Client: The target is ribonuclease HI from Fructobacillus, an enzyme that cleaves the RNA in RNA-DNA hybrids. The site spans several of its strands and the neighboring loops and helices.

Target sequence: MIRLAIDAAYQKDSHHASAGLVLVQDGQQYQKKVRLAGCEDNHKAEFLALLWAIKSELAILKTSQLVEIISDSKILVSSMQKGYAKHYQKEVDLILALLPNPDLTFYTWVSDRKNQGPHHLAMQALQD

Starting minibinder, 80 residues: MVRTYEYGGHSYTVVTVLRKVIDSNGNLVTKATFVFRRDLDEDDDTDILDAKPGVYEMIVQEKDIEAIEKENVKKFAASQ

Predicted structure:
């Protein structure tokens, strides 16, 4: 099973957004960060962070049938579990279309305190 | 499907996916994939990536799924 923890960081004043990922497979950990394209709001940044993470790690994600996506965004997790988002349906549809095994992809919400790895990476990228 | 179980003073979440597969005899059977974790509360300082889920796959009868989930939660709890 692959575990992919993600987070986004967003600066309201500048509309700068960034993302961080931590991927764990077979006891190996991979870390990446990126600055995202300009973004209208912090909730959209969470969806864009997930989309970026899947694109970035697609080759690795294809090596496992089971994938867990971990996020501290309740809107992201709830929307992906339902396959529906009132304001972010395009992002949901793009994510589901890109996933190798959407039926064996699980979404886990955690508090931000329990998602520190990708949060730290996103904050680093935002400051770069 | 997602269920929550209480065991040993902790909450556990089990996510179960069922797939129809063909066995070696050509029979259509149901394969279950179970993913289970002890739920972290606000007082738990554990990072989610250090709280490893359990994964279990087996051929099942659909009527037995809840009983199997409960038994797997006990096995998972004992391994923690």
């Amino acid at each position: 099973m692959i575990r992919l923890a993600i987070d986004a960081a967003y600066q309201k004043d500048s509309h700068h957004a960034s993302a961080g990922l931590v991927l764990v497979q077979d006891g190996q950990q991979y870390q990446k960060k990126v600055r995202l394209a300009g973004c209208e709001d912090n909730h959209k940044a969470e969806f864009l962070a997930l989309l970026w993470a899947i694109k970035s790690e697609l080759a690795i994600l294809k090596t496992s049938q089971l994938v867990e996506i971990i996020s501290d965004s309740k809107i992201l997790v709830s929307s992906m579990q339902k396959g529906y988002a009132k304001h972010y349906q395009k992002e949901v549809d793009l994510i589901l279309a890109l996933l190798p095994n959407p039926d064996l992809t699980f979404y886990t919400w955690v508090s931000d305190r329990k998602n520190q790895g990708p949060h730290h990476l996103a904050m680093q990228a935002l400051q770069d | 499907m997602v269920r929550t179980y209480e065991y040993g003073g902790h909450s556990y979440t089990v996510v179960t996916v069922l797939r129809k597969v063909i066995d070696s005899n050509g029979n259509l059977v149901t394969k279950a994939t179970f993913v289970f974790r002890r739920d972290l509360d606000e007082d738990d300082d554990t990072d989610i990536l250090d709280a490893k889920p359990g994964v279990y796959e087996m051929i099942v009868q659909e009527k037995d799924i809840e009983a199997i989930e409960k038994e797997n939660v006990k096995k998972f709890a004992a391994s923690q």

Consultant: Every structure here is computed, and every effect on binding is a judgment drawn from a model's assessment of the interface, not a measurement.

Client: What does the binder mutation K52L do?

Consultant: It is predicted to be harmless. Lysine and leucine at this loop position both only graze target Arg3, so the starting design remains the current lead.

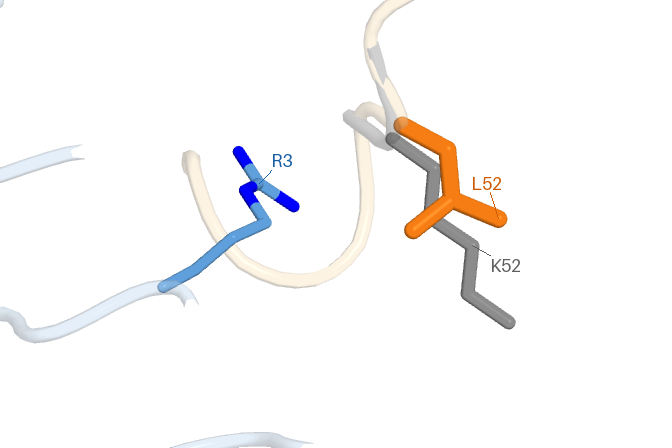
K52L beside target Arg3, with the old side chain gray, the new one orange and target residues blue. These views use one predicted model apiece and draw its polar contacts as dashes; the description keeps to bonds found in a majority of the models.

Client: And L49M?

Consultant: It ranks about level and is not kept. In this loop, methionine retains leucine's backbone hydrogen bond to target Arg3 and its packing against Arg3, Ala5, Val22 and Val24. It also reaches target Ile70, while binder Asp41 and Asp45 lose polar contacts. Either hydrophobic side chain seems to suit this largely nonpolar patch.

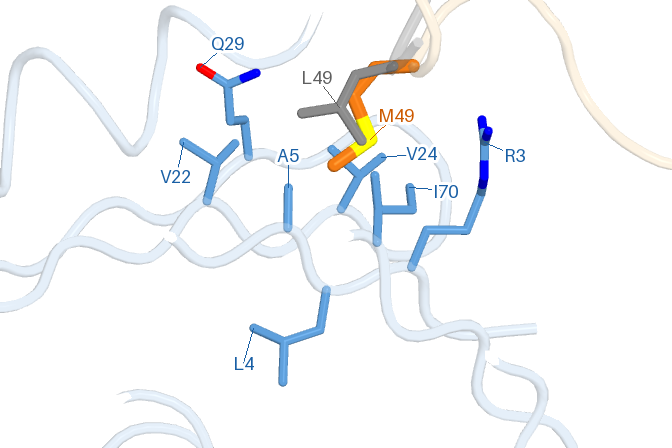
L49M among target Arg3, Ala5, Val22, Val24 and Ile70.

Client: The next round pairs D41E with Q61N.

Consultant: The pair is predicted to be harmless, and the current lead stays. Loop residue 41 bonds to target Lys114 through its backbone, which glutamate also supplies. Loop residue 61 has no steady target contact either way. Binder Asp45 loses its salt bridge to target Arg113 without evident cost.

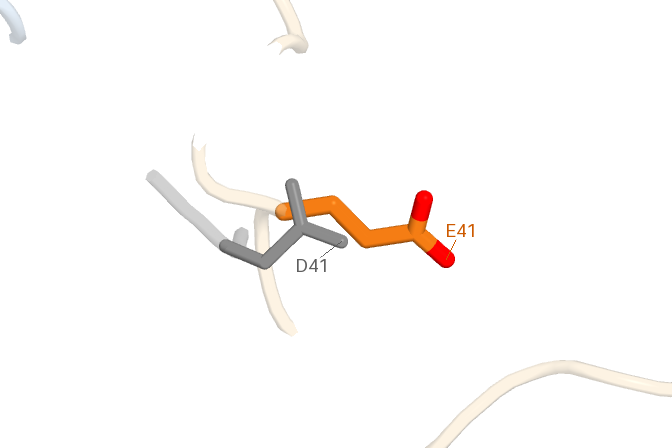
D41E, with no target residue near enough to draw.

Client: What about D47N?

Consultant: The ranking hardly moves, so it is set aside. Binder Asp47, in a loop, only brushes target Lys114 and Gln116, and asparagine makes no lasting contact. Hydrogen bonds from binder Arg37 and Asp41 also drop out.

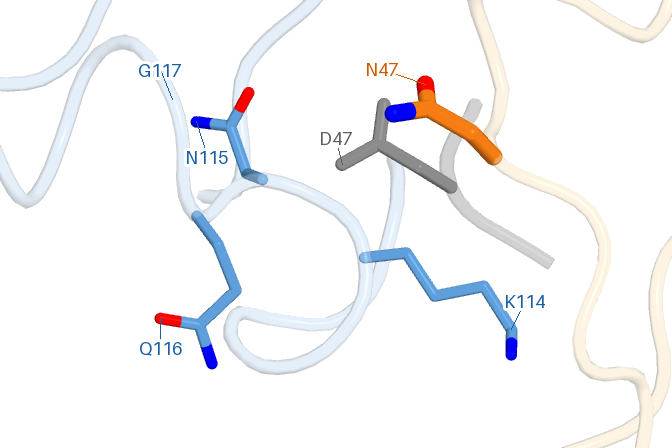
D47N near target Lys114, Asn115 and Gln116.

Client: And D45E together with I48V?

Consultant: These loop mutations are predicted to be harmless, but are not adopted. Glu45 gives up the salt bridge to target Arg113. Val48 loses a backbone bond to target Lys114, yet keeps the one to Arg3 and still rests against Ile70 and Val110, so a smaller hydrophobic residue appears adequate.

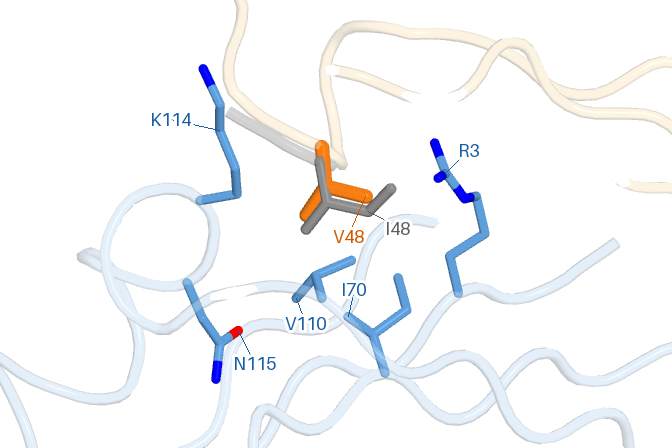
I48V with target Arg3, Ile70, Val110 and Lys114.

Client: How does R37Y fare?

Consultant: It ranks lower and is dropped. Arg37, on the binder's third strand, forms a salt bridge with target Glu68 and a hydrogen bond to Thr108, though it lies near the similarly charged Arg3. The tyrosine variant cannot be placed reliably, so a poor fit for its bulky ring in this polar spot is only an inference.

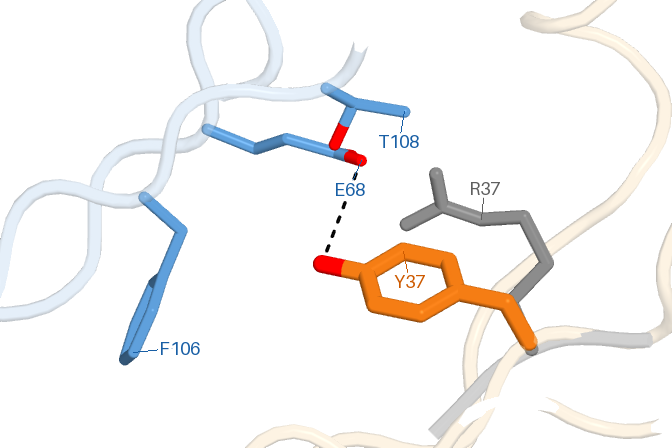
R37Y near target Glu68, Phe106 and Thr108.

Client: What happens with V15Q plus P53A?

Consultant: They rank about the same as the current lead, which stands. On the second strand, Gln15 keeps valine's contact with target Phe106 and adds a hydrogen bond to Thr108, while binder Arg37 loses its own bond to that threonine. In the loop, Ala53 largely gives up proline's packing against target Met1 and Arg3. Gains and losses may cancel.

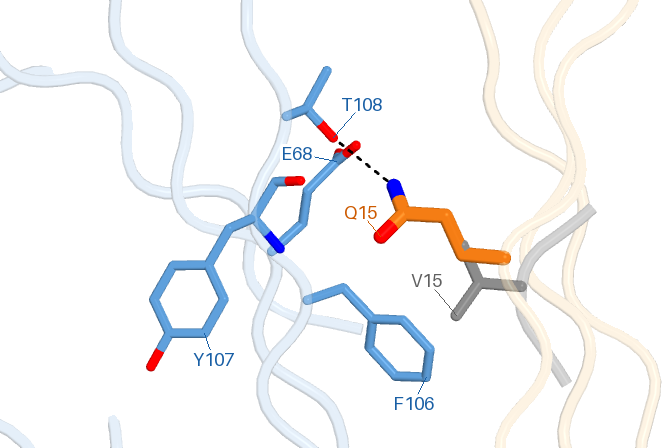
V15Q beside target Glu68, Phe106, Tyr107 and Thr108.

Client: And D47E?

Consultant: It is predicted to be neutral and is not retained. The longer side chain reaches the backbone of target Gln116 for a hydrogen bond, but binder Arg37 loses its bond to target Thr108, and binder Asp45 its salt bridge.

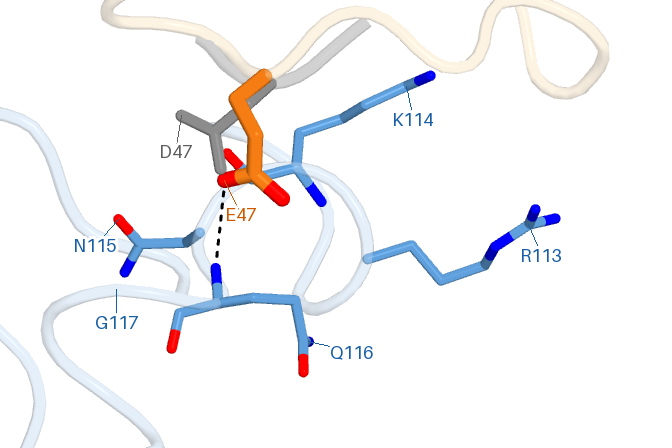
D47E near target Arg113, Lys114 and Gln116.

Client: What about I48N with A51Q?

Consultant: That pair is predicted to be very harmful and is rejected. Binder Ile48 normally covers target Ile70 and Val110, and the backbone of loop residue Ala51 bonds to target Arg3. The variant has no dependable binding arrangement. Polar asparagine on a hydrophobic patch is a plausible cause, but neither mutation is tested alone.

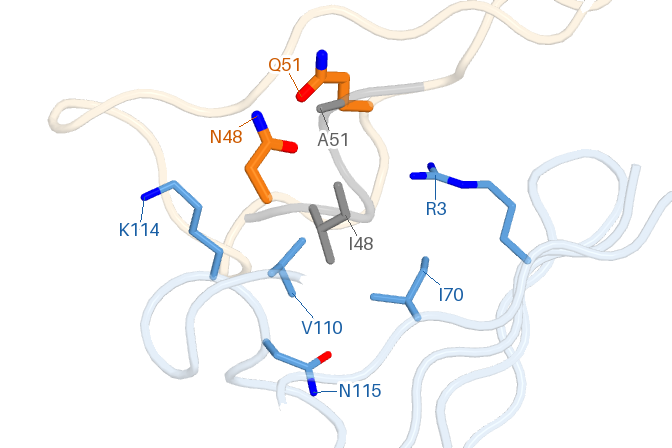
I48N and A51Q laid onto the earlier design's pose, with target Arg3, Ile70 and Val110.

Client: How about D47L?

Consultant: It is predicted to be harmless, leaving the current lead in place. Leucine leans against target Lys114, which aspartate only skims. The negative charge here seems dispensable in this design.

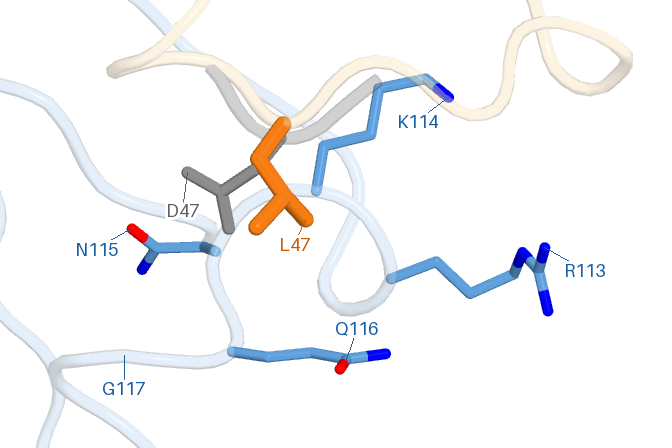
D47L beside target Lys114, Asn115 and Gln116.

Client: And D41Q?

Consultant: It ranks about level and is not carried forward. The backbone bond to target Lys114 fades to a glancing contact, suggesting that this bond contributes little.

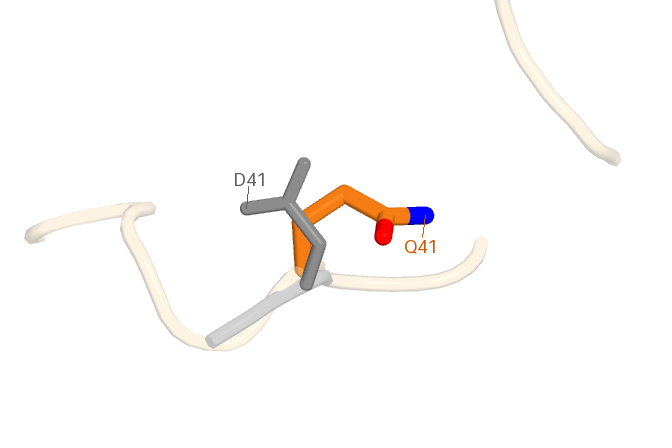
D41Q, with no target residue within drawing distance.

Client: This round combines V35L and R37N.

Consultant: The combination ranks higher and becomes the current lead. On the third strand, Leu35 keeps valine's contact with target Phe106 and extends to Met1 and Glu68. Asn37 trades arginine's salt bridge and Thr108 contacts for hydrogen bonds to target Arg3 and Glu68. Fuller packing and relief of repulsion from Arg3 could both contribute, and the credit cannot be divided.

Elsewhere, binder Thr33 meets target Phe106, and binder Asp47 bonds to the backbone of target Gln116. The binder loses Val17's contact with target Leu104, Asp45's salt bridge and Leu49's backbone bond.

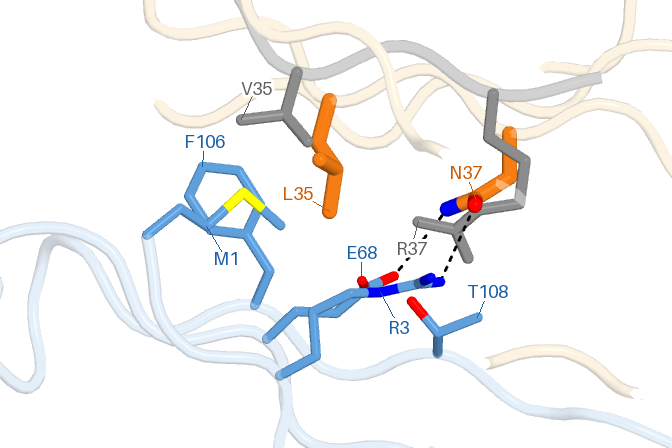
V35L and R37N with target Met1, Arg3, Glu68, Phe106 and Thr108.

Client: What do I48E and L49K do on that background?

Consultant: They rank far lower and are discarded. The original residues cover target Ala5, Val22, Val24, Ile70 and Val110, and the variant yields no trustworthy placement. Burying charges against that nonpolar surface is probably costly, though each mutation's share is unknown.

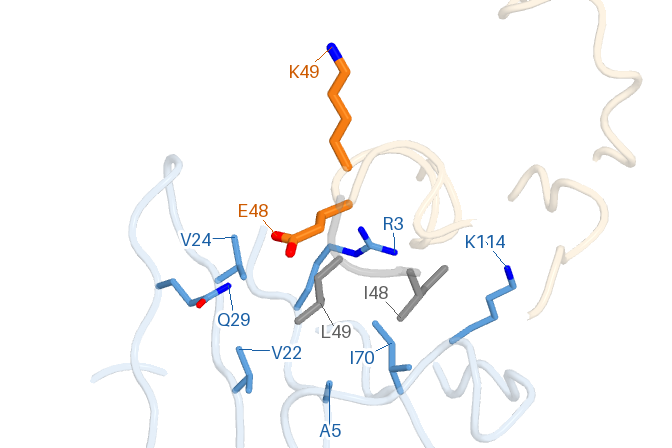
I48E and L49K laid onto the earlier design's pose, with target Arg3, Ala5, Val22, Val24 and Ile70.

Client: And L40W?

Consultant: It is predicted to be harmful, so leucine stays. Both side chains lie against target Lys114 from the binder's loop. Binder Asp44 gains a salt bridge to that lysine, but Asp41 and Asp47 lose their hydrogen bonds to the target. The large ring may unsettle the loop, although the contacts do not clearly explain the drop.

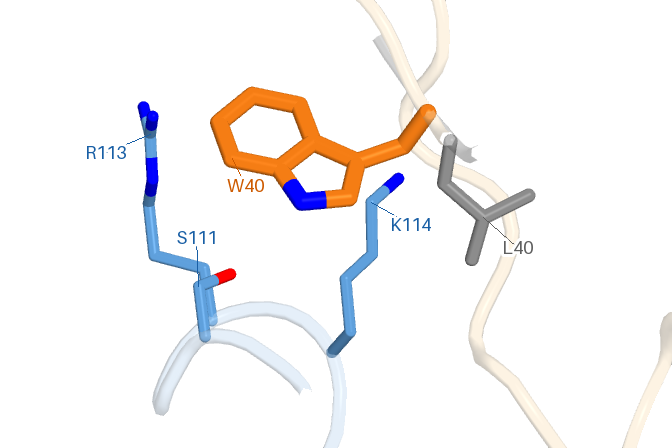
L40W near target Ser111, Arg113 and Lys114.

Client: What about V17F with E42Q?

Consultant: This variant ranks far lower and is not kept. Val17, on the second strand, touches target Phe106, while loop residue Glu42 scarcely reaches target Arg113 and Lys114. No reliable complex emerges after the change. Phenylalanine might crowd target Phe106, but E42Q cannot be ruled out.

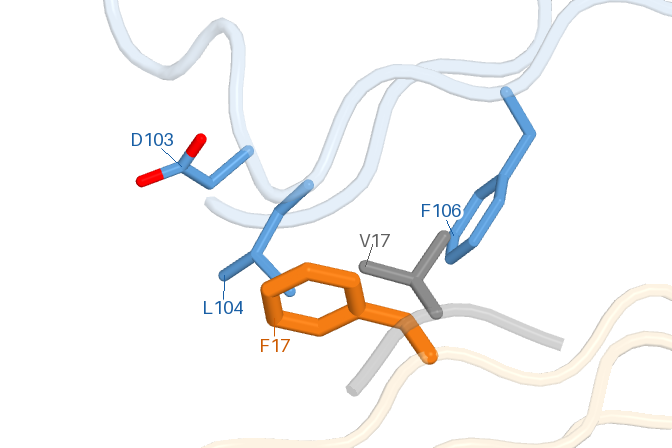
V17F beside target Asp103, Leu104 and Phe106.

Client: And V15Q by itself?

Consultant: It is predicted to be very helpful, and this variant becomes the current lead. Glutamine preserves the packing against target Phe106 and adds hydrogen bonds to Thr108 and the backbone of Tyr107. Its amide seems well suited to polar groups along that target strand, which valine's side chain cannot bond with. The earlier, neutral round with V15Q lacks the Tyr107 bond; either P53A or the different residues at binder positions 35 and 37 could explain the contrast.

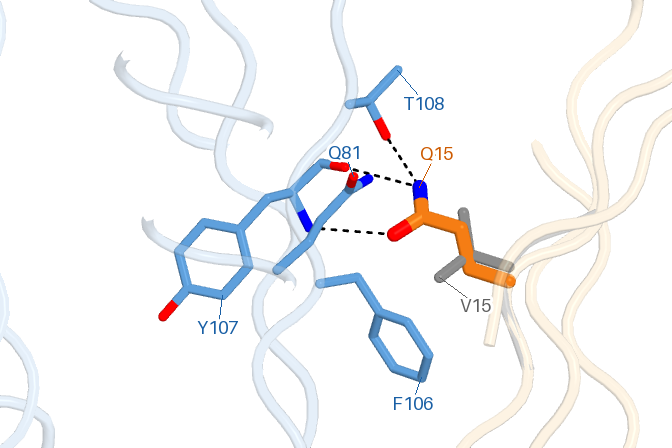
V15Q with target Gln81, Phe106, Tyr107 and Thr108.

Client: How do V17K and A51T fare?

Consultant: Together they rank higher, and both enter the current lead. Lys17 still contacts target Phe106, and now also lies against Asp103 and bonds to the backbone of Thr105. A flexible chain with a charged tip plausibly suits this mixed surface. Thr51 keeps alanine's backbone bond to target Arg3 and adds one through its hydroxyl. Binder Thr33 also gains contact with target Leu104. Neither mutation's effect is isolated.

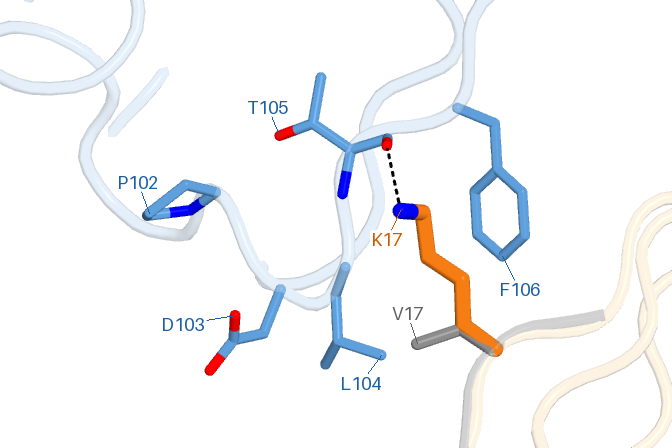
V17K near target Asp103, Leu104, Thr105 and Phe106.

Client: What about D45E with K52T?

Consultant: They are predicted to be harmless, and the current lead is unchanged. Before and after, these loop residues only skim the target, position 45 near its Lys114 and position 52 near its Arg3.

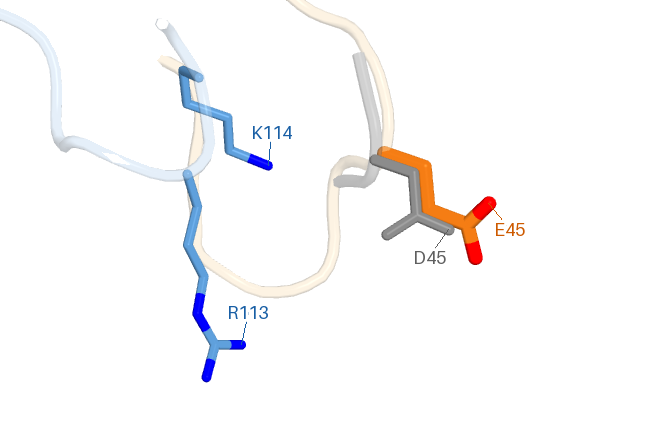
D45E beside target Arg113 and Lys114.

Client: And V2Y with D47V?

Consultant: The pair is predicted to be very harmful and is dropped. Val2, on the first strand, only grazes target Gln81, while Asp47 bonds to the backbone of target Gln116. The variant's placement is uncertain. Other substitutions at binder position 47 are tolerated in the starting design, which lacks that bond. Losing it, constraining the loop with branched valine or adding bulky tyrosine could each be responsible.

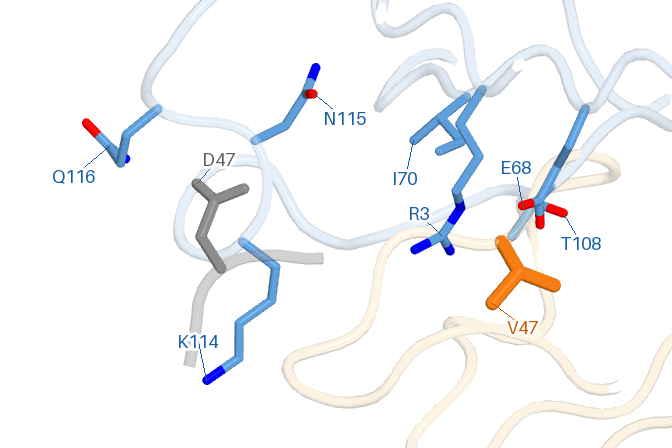
D47V laid onto the earlier design's pose, with target Lys114, Asn115 and Gln116.

Client: Which design ranks highest overall?

Consultant: The one carrying V15Q, V17K, V35L, R37N and A51T. It ranks far higher than the start, and its interface is predicted with confidence.

Final sequence: MVRTYEYGGHSYTVQTKLRKVIDSNGNLVTKATFLFNRDLDEDDDTDILDTKPGVYEMIVQEKDIEAIEKENVKKFAASQ

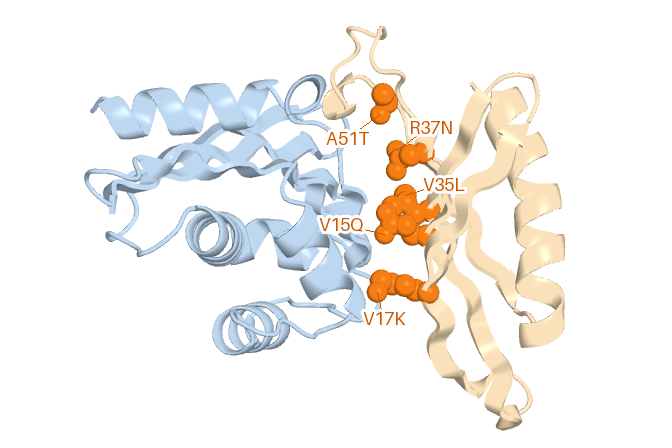
The whole final complex, with the target pale blue, the binder pale orange and side chains that differ from the start as orange spheres.

Client: So what does this target want from a binder?

Consultant: The predictions favor strands that pack around target Phe106 while offering hydrogen bonds nearby. Binder Gln15, bonding to target Tyr107 and Thr108, has the clearest support. Hydrophobic Leu35 is favored together with neutral, polar Asn37, which bridges target Arg3 and Glu68. So is long, flexible Lys17 together with Thr51, whose hydroxyl meets target Arg3.

In the binder's loop, the predictions favor hydrophobic residues at 48 and 49, with valine and methionine respectively tolerated. Positions 41, 45, 52 and 61 appear permissive for the substitutions tried. The predictions disfavor tyrosine at 37 and tryptophan at 40. On evidence from paired mutations only, they also argue against polar or charged residues at 48 and 49, phenylalanine at 17, and V2Y combined with D47V.